Client: How does a small helical binder grip a site that mixes a charged helix, studded with tyrosines, with a loop rich in proline and glutamine? The target is translation initiation factor IF-3 from Pseudomonadota.

Target sequence: MEEFAIAIRRGRGRPQQPEAPKDRINKAITGTPEVRLIDAEGEQAGVVSIQDALAQAADAGLDLVEITAKANPPVCKIMDYGKYLYQQQKKQHEAKKKQKQVQLKEVKFRPGTEEGDYQVKLRNLVKFLEKGDRVKVTIWFRGREITHKELGLKVLERVRDDIQEFGTVEQMPKMEGRQMQMMVAPIKKK

Starting minibinder: SEEEKESIIRILAAMYGYKGLSYEKAREKFKRIAKEFGDYSEEMMERFKEVFKENEEYYKRLRQ

Modelled complex:
């Protein structure tokens, strides 16, 4: 398990770093002479020696995977671990893909946004948050406006305060080129 | 997605390489699984080959 996780190289950037698989498999399953074995078909084979469990997995061309380490004896299952990892990656990417679709919403303000325009855009922002979308709130600086970044920050701070009942700041305001960006996530209903 | 496929390729290549499988055995196992999930393509298999071969010496050192 740890050795396998070390073999996975880090990707670029922090959010892209794959988490090491937490499962102990095959010879990494140590500290127990016996395991409760679940075979490849999902049938319970009872309590067997770790050597017998490993042999059964090897004979099937599969892997012995520790499912429940806290049980006594630990519960292990014979499965195709490569197929399991494949499925887990697809699940993770499906979840990330849905999150990105929600994050595509954007509301743009100017540093000197007029009150009427502010309220219109604020209502749209709240609507997105109520729908469960993540929102990128952007200040566009034009010409000399970029010399007064504090005005943009003031607008974003006002937005944060005005949406407290509907969302939370997920990423604090930061400059990106000629834009100041803040990320807002909806408040989870419970 | 291409990011999804790259992540899958790297994890399975690492697992098979650490287990000591030859490229040919690892390729066949990966191909079978990719077909089961409907993801199989020649491009995907070529990328798997690149990743496996690129890291093969690294996996050998880890086993020592």
């Amino acid at each position: 398990m740890e050795e396998f996780a070390i073999a996975i190289r880090r990707g670029r950037g922090r959010p892209q770093q794959p988490e090491a698989p937490k499962d102990r498999i095959n010879k990494a399953i140590t500290g127990t002479p016996e395991v409760r074995l679940i075979d490849a078909e999902g049938e319970q084979a009872g309590v067997v020696s770790i050597q017998d469990a490993l042999a059964q997995a090897a004979d099937a061309g599969l892997d012995l995977v520790e499912i429940t380490a806290k049980a006594n004896p630990p519960v292990c299952k014979i499965m195709d671990y490569g197929k399991y990892l494949y499925q887990q990656q697809k699940k993770q990417h499906e979840a990330k893909k849905k999150q990105k679709q929600v994050q595509l919403k954007e509301v743009k303000f100017r540093p000197g946004t007029e009150e009427g325009d502010y309220q219109v855009k604020l209502r749209n922002l709240v609507k997105f948050l109520e729908k469960g979308d993540r929102v990128k709130v952007t200040i566009w600086f034009r010409g000399r406006e970029i010399t007064h970044k504090e005005l943009g920050l003031k607008v974003l701070e006002r937005v944060r305060d005005d949406i407290q009942e509907f969302g939370t700041v997920e990423q604090m305001p930061k400059m990106e080129g000629r834009q100041m960006q803040m990320m807002v996530a909806p408040i989870k209903k419970k | 997605s291409e990011e999804e496929k790259e992540s899958i390729i790297r994890i399975l290549a690492a697992m098979y390489g650490y287990k000591g499988l030859s490229y040919e055995k690892a390729r066949e196992k990966f191909k079978r699984i990719a077909k089961e999930f409907g993801d199989y393509s020649e491009e995907m298999m070529e990328r798997f080959k690149e990743v496996f071969k690129e890291n093969e010496e690294y996996y050998k050192r880890l086993r020592q």

Consultant: It has to cover the nonpolar patches while giving nearby charges suitable partners. Every structure and binding effect we discuss is computed, and none is tested by experiment.

Client: The starting design is our first baseline, and all replacements are in the binder. True or false: A34->K/F37->K/Y59->R strengthens binding.

Consultant: False; predicted binding is far weaker, and no reliable bound arrangement emerges. In the baseline, F37 on the binder's second helix lies against target K83, Y86, Q87 and K90. Adding lysines near target lysines could be repulsive, but the three replacements cannot be judged separately.

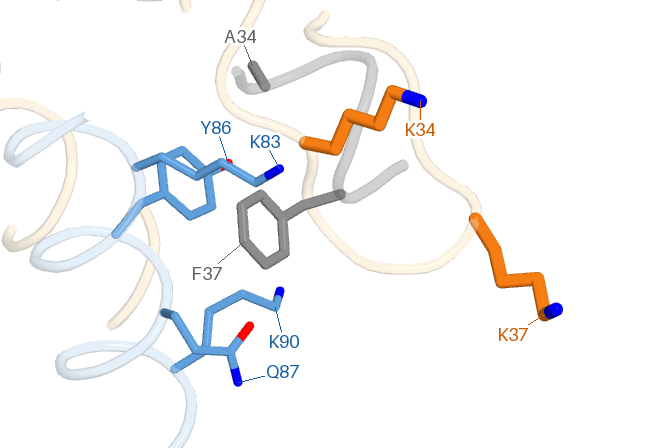
F37->K and A34->K, overlaid on the earlier pose near target K83, Y86, Q87 and K90, with old side chains gray, new ones orange and target residues blue. Only one of the repeated predictions is pictured each time, with dashes for its possible hydrogen bonds; the discussion ignores those that don't recur across predictions.

Client: Is Y18->T favourable or unfavourable?

Consultant: Neither; it looks neutral in the prediction. Y18, on the first helix, rests against target E3, whereas threonine only grazes target F4. The ring seems to contribute little in this arrangement.

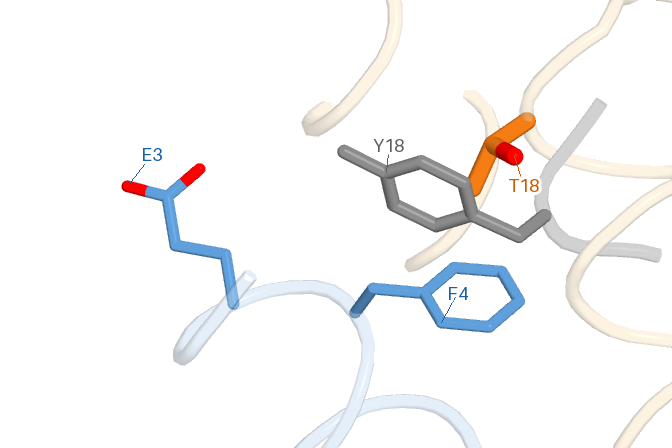
Y18->T with target E3 and F4.

Client: Characterise the outcome of E3->V/F37->I/Y58->F.

Consultant: Predicted binding is essentially unchanged. Isoleucine at 37 keeps contact with target Y86 and K90 but not K83 or Q87. Binder residue 58 moves from target A7 to Q17 and P18, and residue 3 stays peripheral. Losses and gains may cancel.

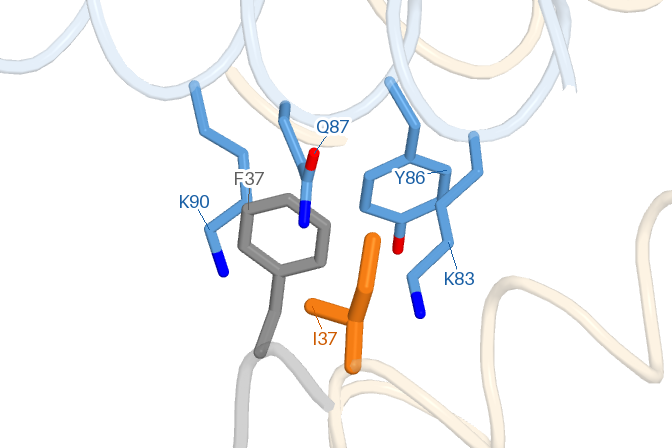
F37->I with target K83, Y86, Q87 and K90.

Client: True or false: D39->N strengthens binding.

Consultant: False; modelled binding is much weaker, with no dependable placement on the target. D39, in a binder loop, hydrogen-bonds to target Y86 and forms a salt bridge with K90. Asparagine is similar in size but neutral, so the charge probably matters.

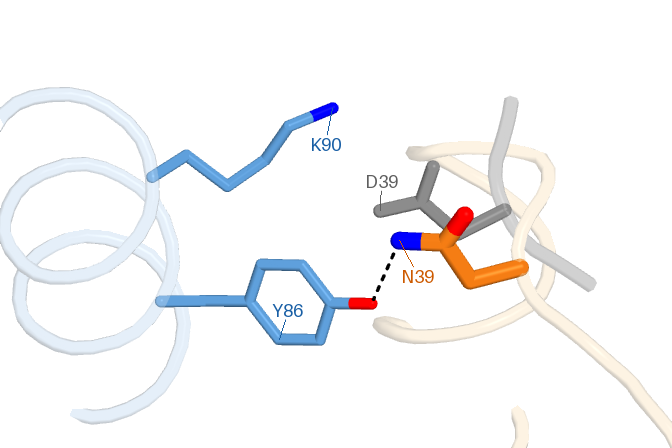
D39->N with target Y86 and K90.

Client: Is F37->T favourable or unfavourable?

Consultant: Unfavourable, by prediction. Threonine hydrogen-bonds to target Y86 but gives up the ring's contacts with K83, Q87 and K90. Since isoleucine is tolerated, albeit alongside other replacements, nonpolar bulk seems more useful here than a hydrogen bond.

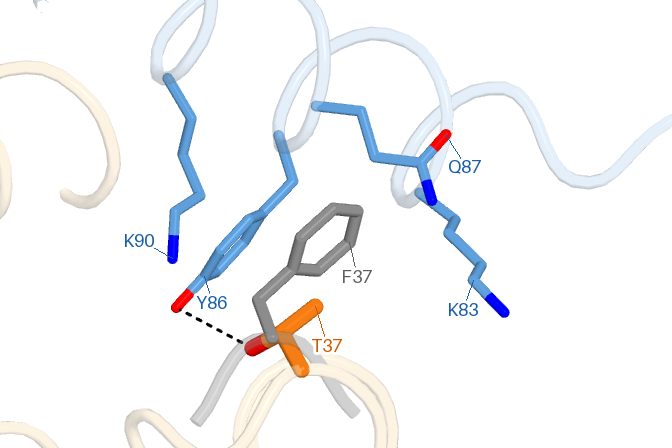
F37->T with target K83, Y86, Q87 and K90.

Client: What is the outcome of I8->W?

Consultant: Strongly impaired binding is predicted. I8, on the first helix, sits against target Y86 and Q89. Tryptophan also reaches K90 and hydrogen-bonds to Q89, but binder E4 loses its salt bridge to K90, and binder I11 leaves L85 and Q89. The large ring probably crowds out its neighbours.

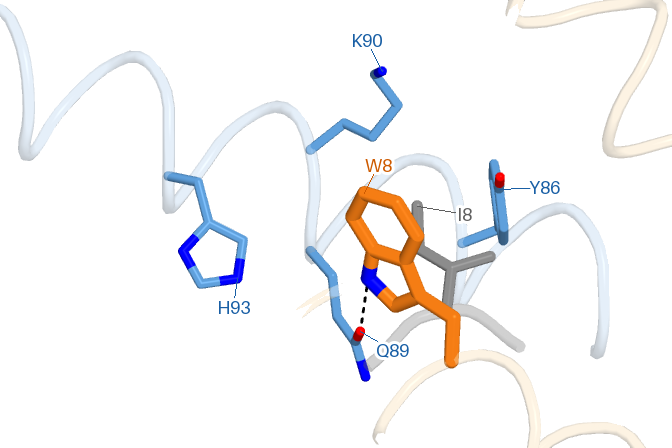
I8->W with target Y86, Q89, K90 and H93.

Client: True or false: G17->L strengthens binding.

Consultant: True, predicted binding improves, and this becomes the baseline. Neither residue touches the target consistently, although binder K19 now meets target I25. The contacts explain little; replacing a flexible glycine may steady the first helix.

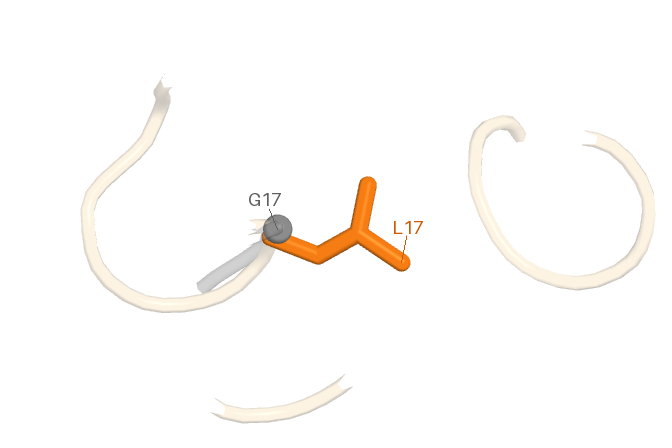
G17->L, with the old binder overlaid on the new pose and no target residue near enough to draw.

Client: Is R10->F/I33->V/A34->L favourable or unfavourable?

Consultant: Unfavourable in the model. Binder residue 10 trades a hydrogen bond to target Q16 for contact with target I8. The shorter V33 loses target G82, while L34 leans on Y86. The binder shifts and its E4 loses the salt bridge to K90, but no single replacement can be blamed.

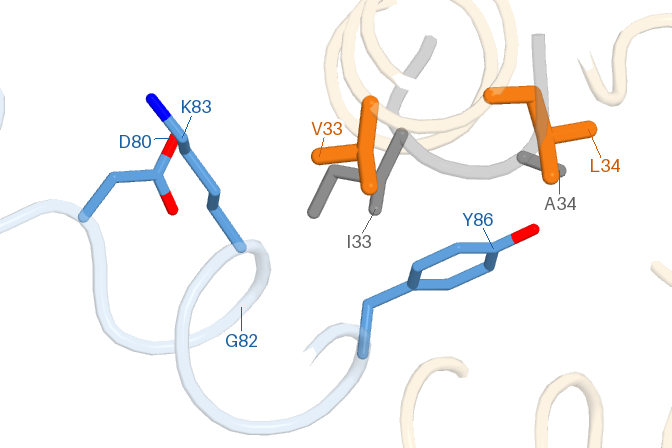
I33->V and A34->L with target D80, G82, K83 and Y86.

Client: Characterise the outcome of I11->V/A14->N/Y59->D.

Consultant: Improved binding is predicted, so all three join the baseline. V11 keeps isoleucine's contacts with target L85 and Q89. N14 adds a hydrogen bond to the backbone of target E19. On the third helix, D59 hydrogen-bonds to target Q17, where tyrosine bonds to the P18 backbone. Binder L17, Y18 and Y58 also gain loop contacts. A closer fit to the loop may be the reason, though the credit stays with the group.

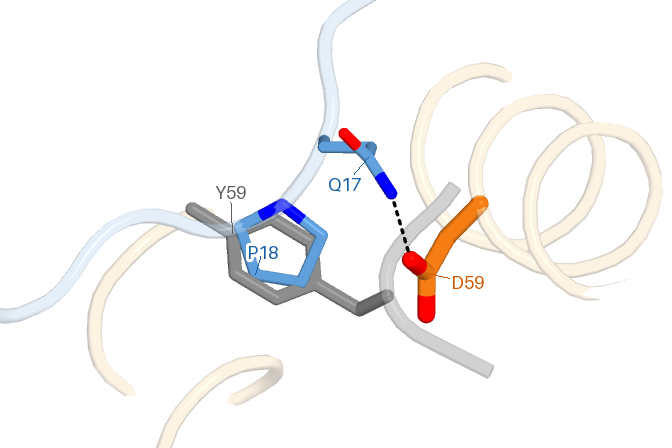
Y59->D with target Q17 and P18, the old binder overlaid on the new pose.

Client: True or false: K19->Q strengthens binding.

Consultant: False; computed binding gets weaker. Glutamine still touches target I25 but cannot make lysine's salt bridge with target D63. That lost charge pair is the likely cost.

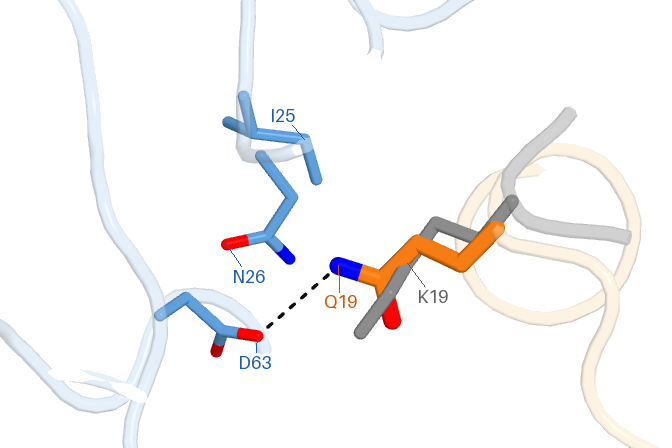
K19->Q with target I25, N26 and D63.

Client: Is L12->F favourable or unfavourable?

Consultant: Strongly unfavourable, as modelled. L12 nestles against target L85 and Y86. Phenylalanine reaches G82 too, but the binder moves, and its L17 and Y18 lose contacts along target P18 to A20. The ring may be too bulky to let the helix meet both surfaces.

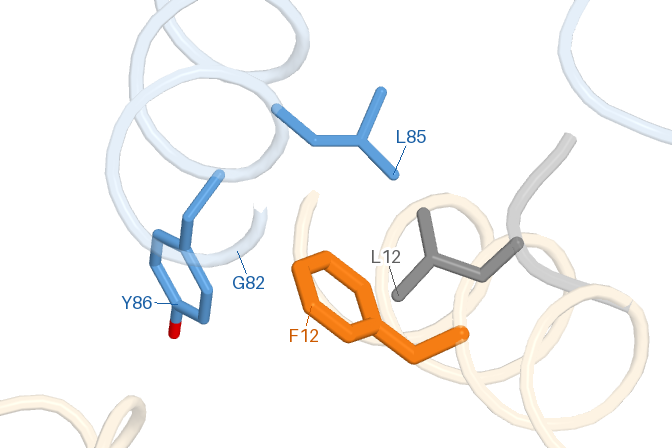
L12->F with target G82, L85 and Y86.

Client: How does E4->Y/Y18->I/M44->H come out?

Consultant: Predicted binding is badly impaired. Y4 lies along target Q89, K90 and H93, without glutamate's salt bridge to K90 or hydrogen bond to H93. I18 loses tyrosine's hold on target E19, A20 and P21. H44 gains a hydrogen bond to target Y86, but the binder repositions and its S7 lets go of Q89. Several losses could contribute.

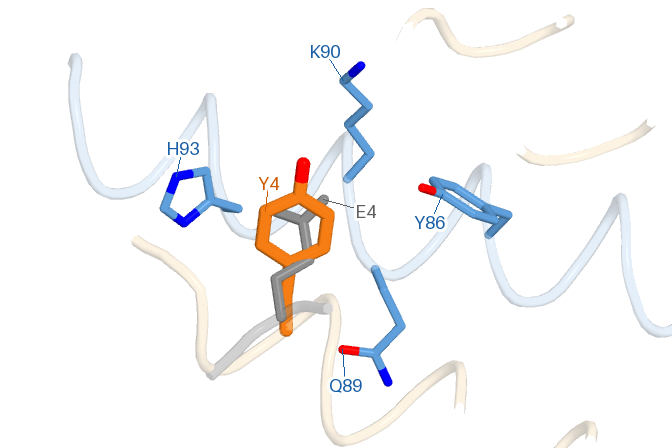
E4->Y with target Y86, Q89, K90 and H93, the old binder overlaid on the new pose.

Client: True or false: I33->L strengthens binding.

Consultant: False; predicted binding stays about the same. Both side chains cover target G82, K83 and Y86, so either nonpolar shape seems to serve. The baseline keeps isoleucine.

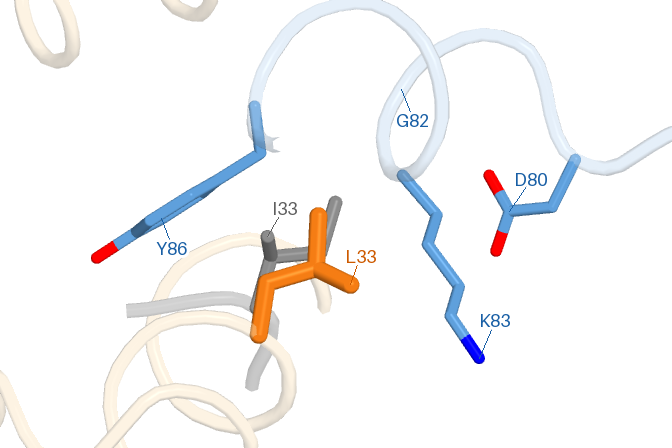
I33->L with target D80, G82, K83 and Y86.

Client: Is Y18->V favourable or unfavourable?

Consultant: The prediction is strongly unfavourable. Y18 now stretches along target E19, A20 and P21, whereas valine makes no lasting contact, and binder L17 and D59 lose target P18. The similarly small threonine is neutral in the starting design, where Y18 faces target E3. The ring apparently matters once it engages the loop.

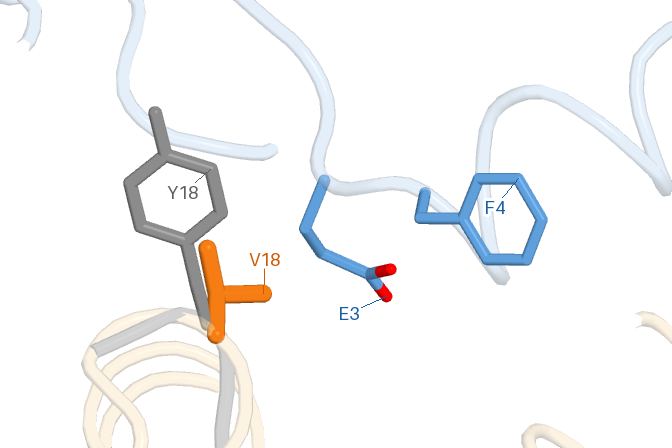
Y18->V with target E3 and F4, the old binder overlaid on the new pose.

Client: Characterise the outcome of A34->V.

Consultant: Binding is expected to be essentially unchanged. Valine meets target Y86 more fully than alanine, but binder F30 and D39 lose some contact with that ring. The coverage seems merely redistributed.

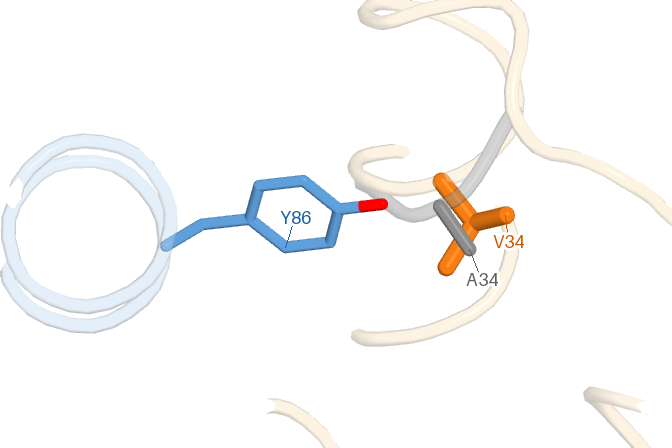
A34->V with target Y86.

Client: True or false: N14->F/I33->D/E54->F strengthens binding.

Consultant: False; predicted binding is far weaker. F14 spreads over target P18 to P21 but lacks the backbone hydrogen bond, and F54 moves from target P15 to Q16 and Q17. D33 puts a negative charge near target D80, a plausible penalty that this round does not isolate. The binder also slides, breaking its links from E4 to target K90 and from S7 to Q89.

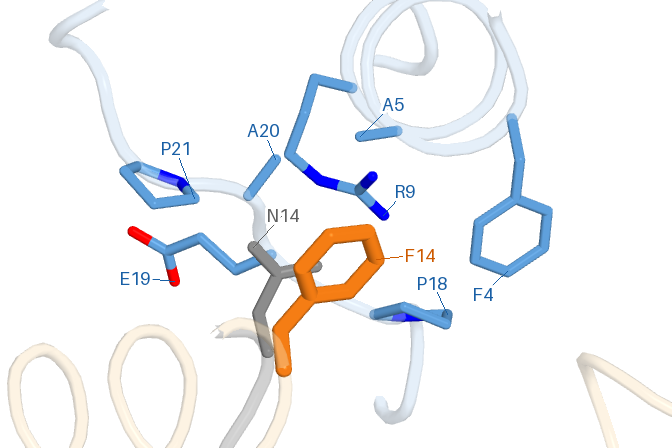
N14->F with target F4, A5, R9 and P18 to P21, the old binder overlaid on the new pose.

Client: Is N14->S favourable or unfavourable?

Consultant: Neither, by prediction. Serine stays against target P18 without the hydrogen bond to E19, while other loop contacts reshuffle. That bond looks dispensable, and asparagine stays in the baseline.

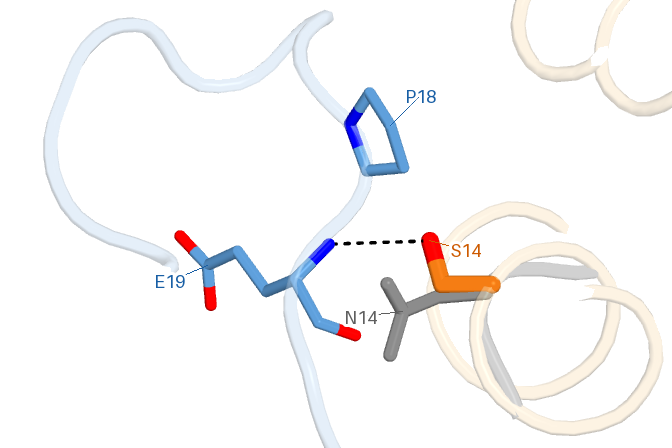
N14->S with target P18 and E19, the old binder overlaid on the new pose.

Client: Characterise the outcome of M15->F.

Consultant: Improved binding is predicted, and it is carried forward. Methionine, on the first helix, touches target Y81 and L85. Phenylalanine keeps both and adds I25 and G82, although binder K19 gives up I25. The ring probably fills this nonpolar patch more completely.

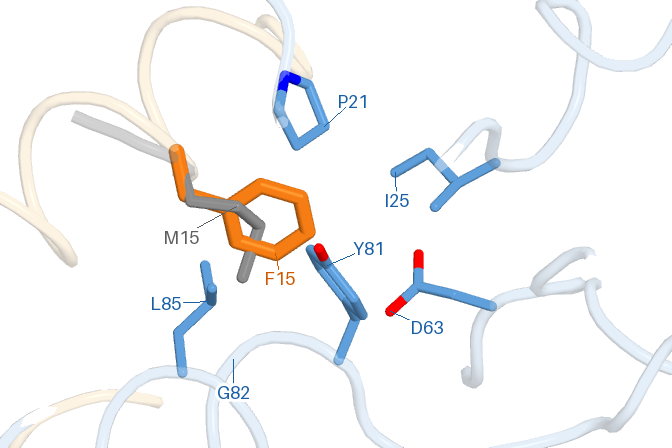
M15->F with target P21, I25, D63, Y81, G82 and L85.

Client: Which design is best overall?

Consultant: The one carrying I11->V/A14->N/M15->F/G17->L/Y59->D. It is predicted to bind far better than the start, with a confidently modelled interface.

Final sequence: SEEEKESIIRVLANFYLYKGLSYEKAREKFKRIAKEFGDYSEEMMERFKEVFKENEEYDKRLRQ

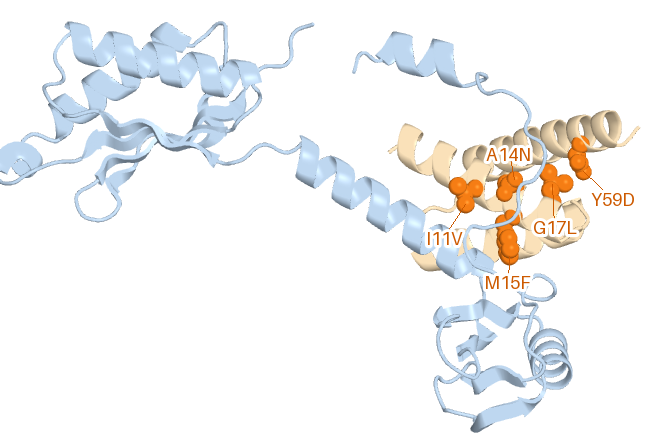
The final complex, with the target pale blue, the binder pale orange and side chains that differ from the start as orange spheres.

Client: So what does this target want from a binder?

Consultant: The predictions favour nonpolar cover around target L85 and Y86, from medium aliphatic side chains at binder positions 8, 11, 12 and 33 and a sizeable hydrophobe at 37. They favour phenylalanine at 15, against target I25 and Y81. Complementary charges border this core: binder D39 with target K90 and binder K19 with target D63 have direct support, while binder E4 also pairs with K90.

Along the target's loop, they favour tyrosine at binder 18, with leucine rather than glycine beside it. A small polar residue suits 14, and D59 bonds to target Q17, though its separate value is unknown.

They argue against aromatic rings at 8 or 12, neutralising 19 or 39, a small polar residue at 37, and shrinking 18 once it meets the loop. Placing like charges together also looks risky, though that evidence comes only from combined replacements.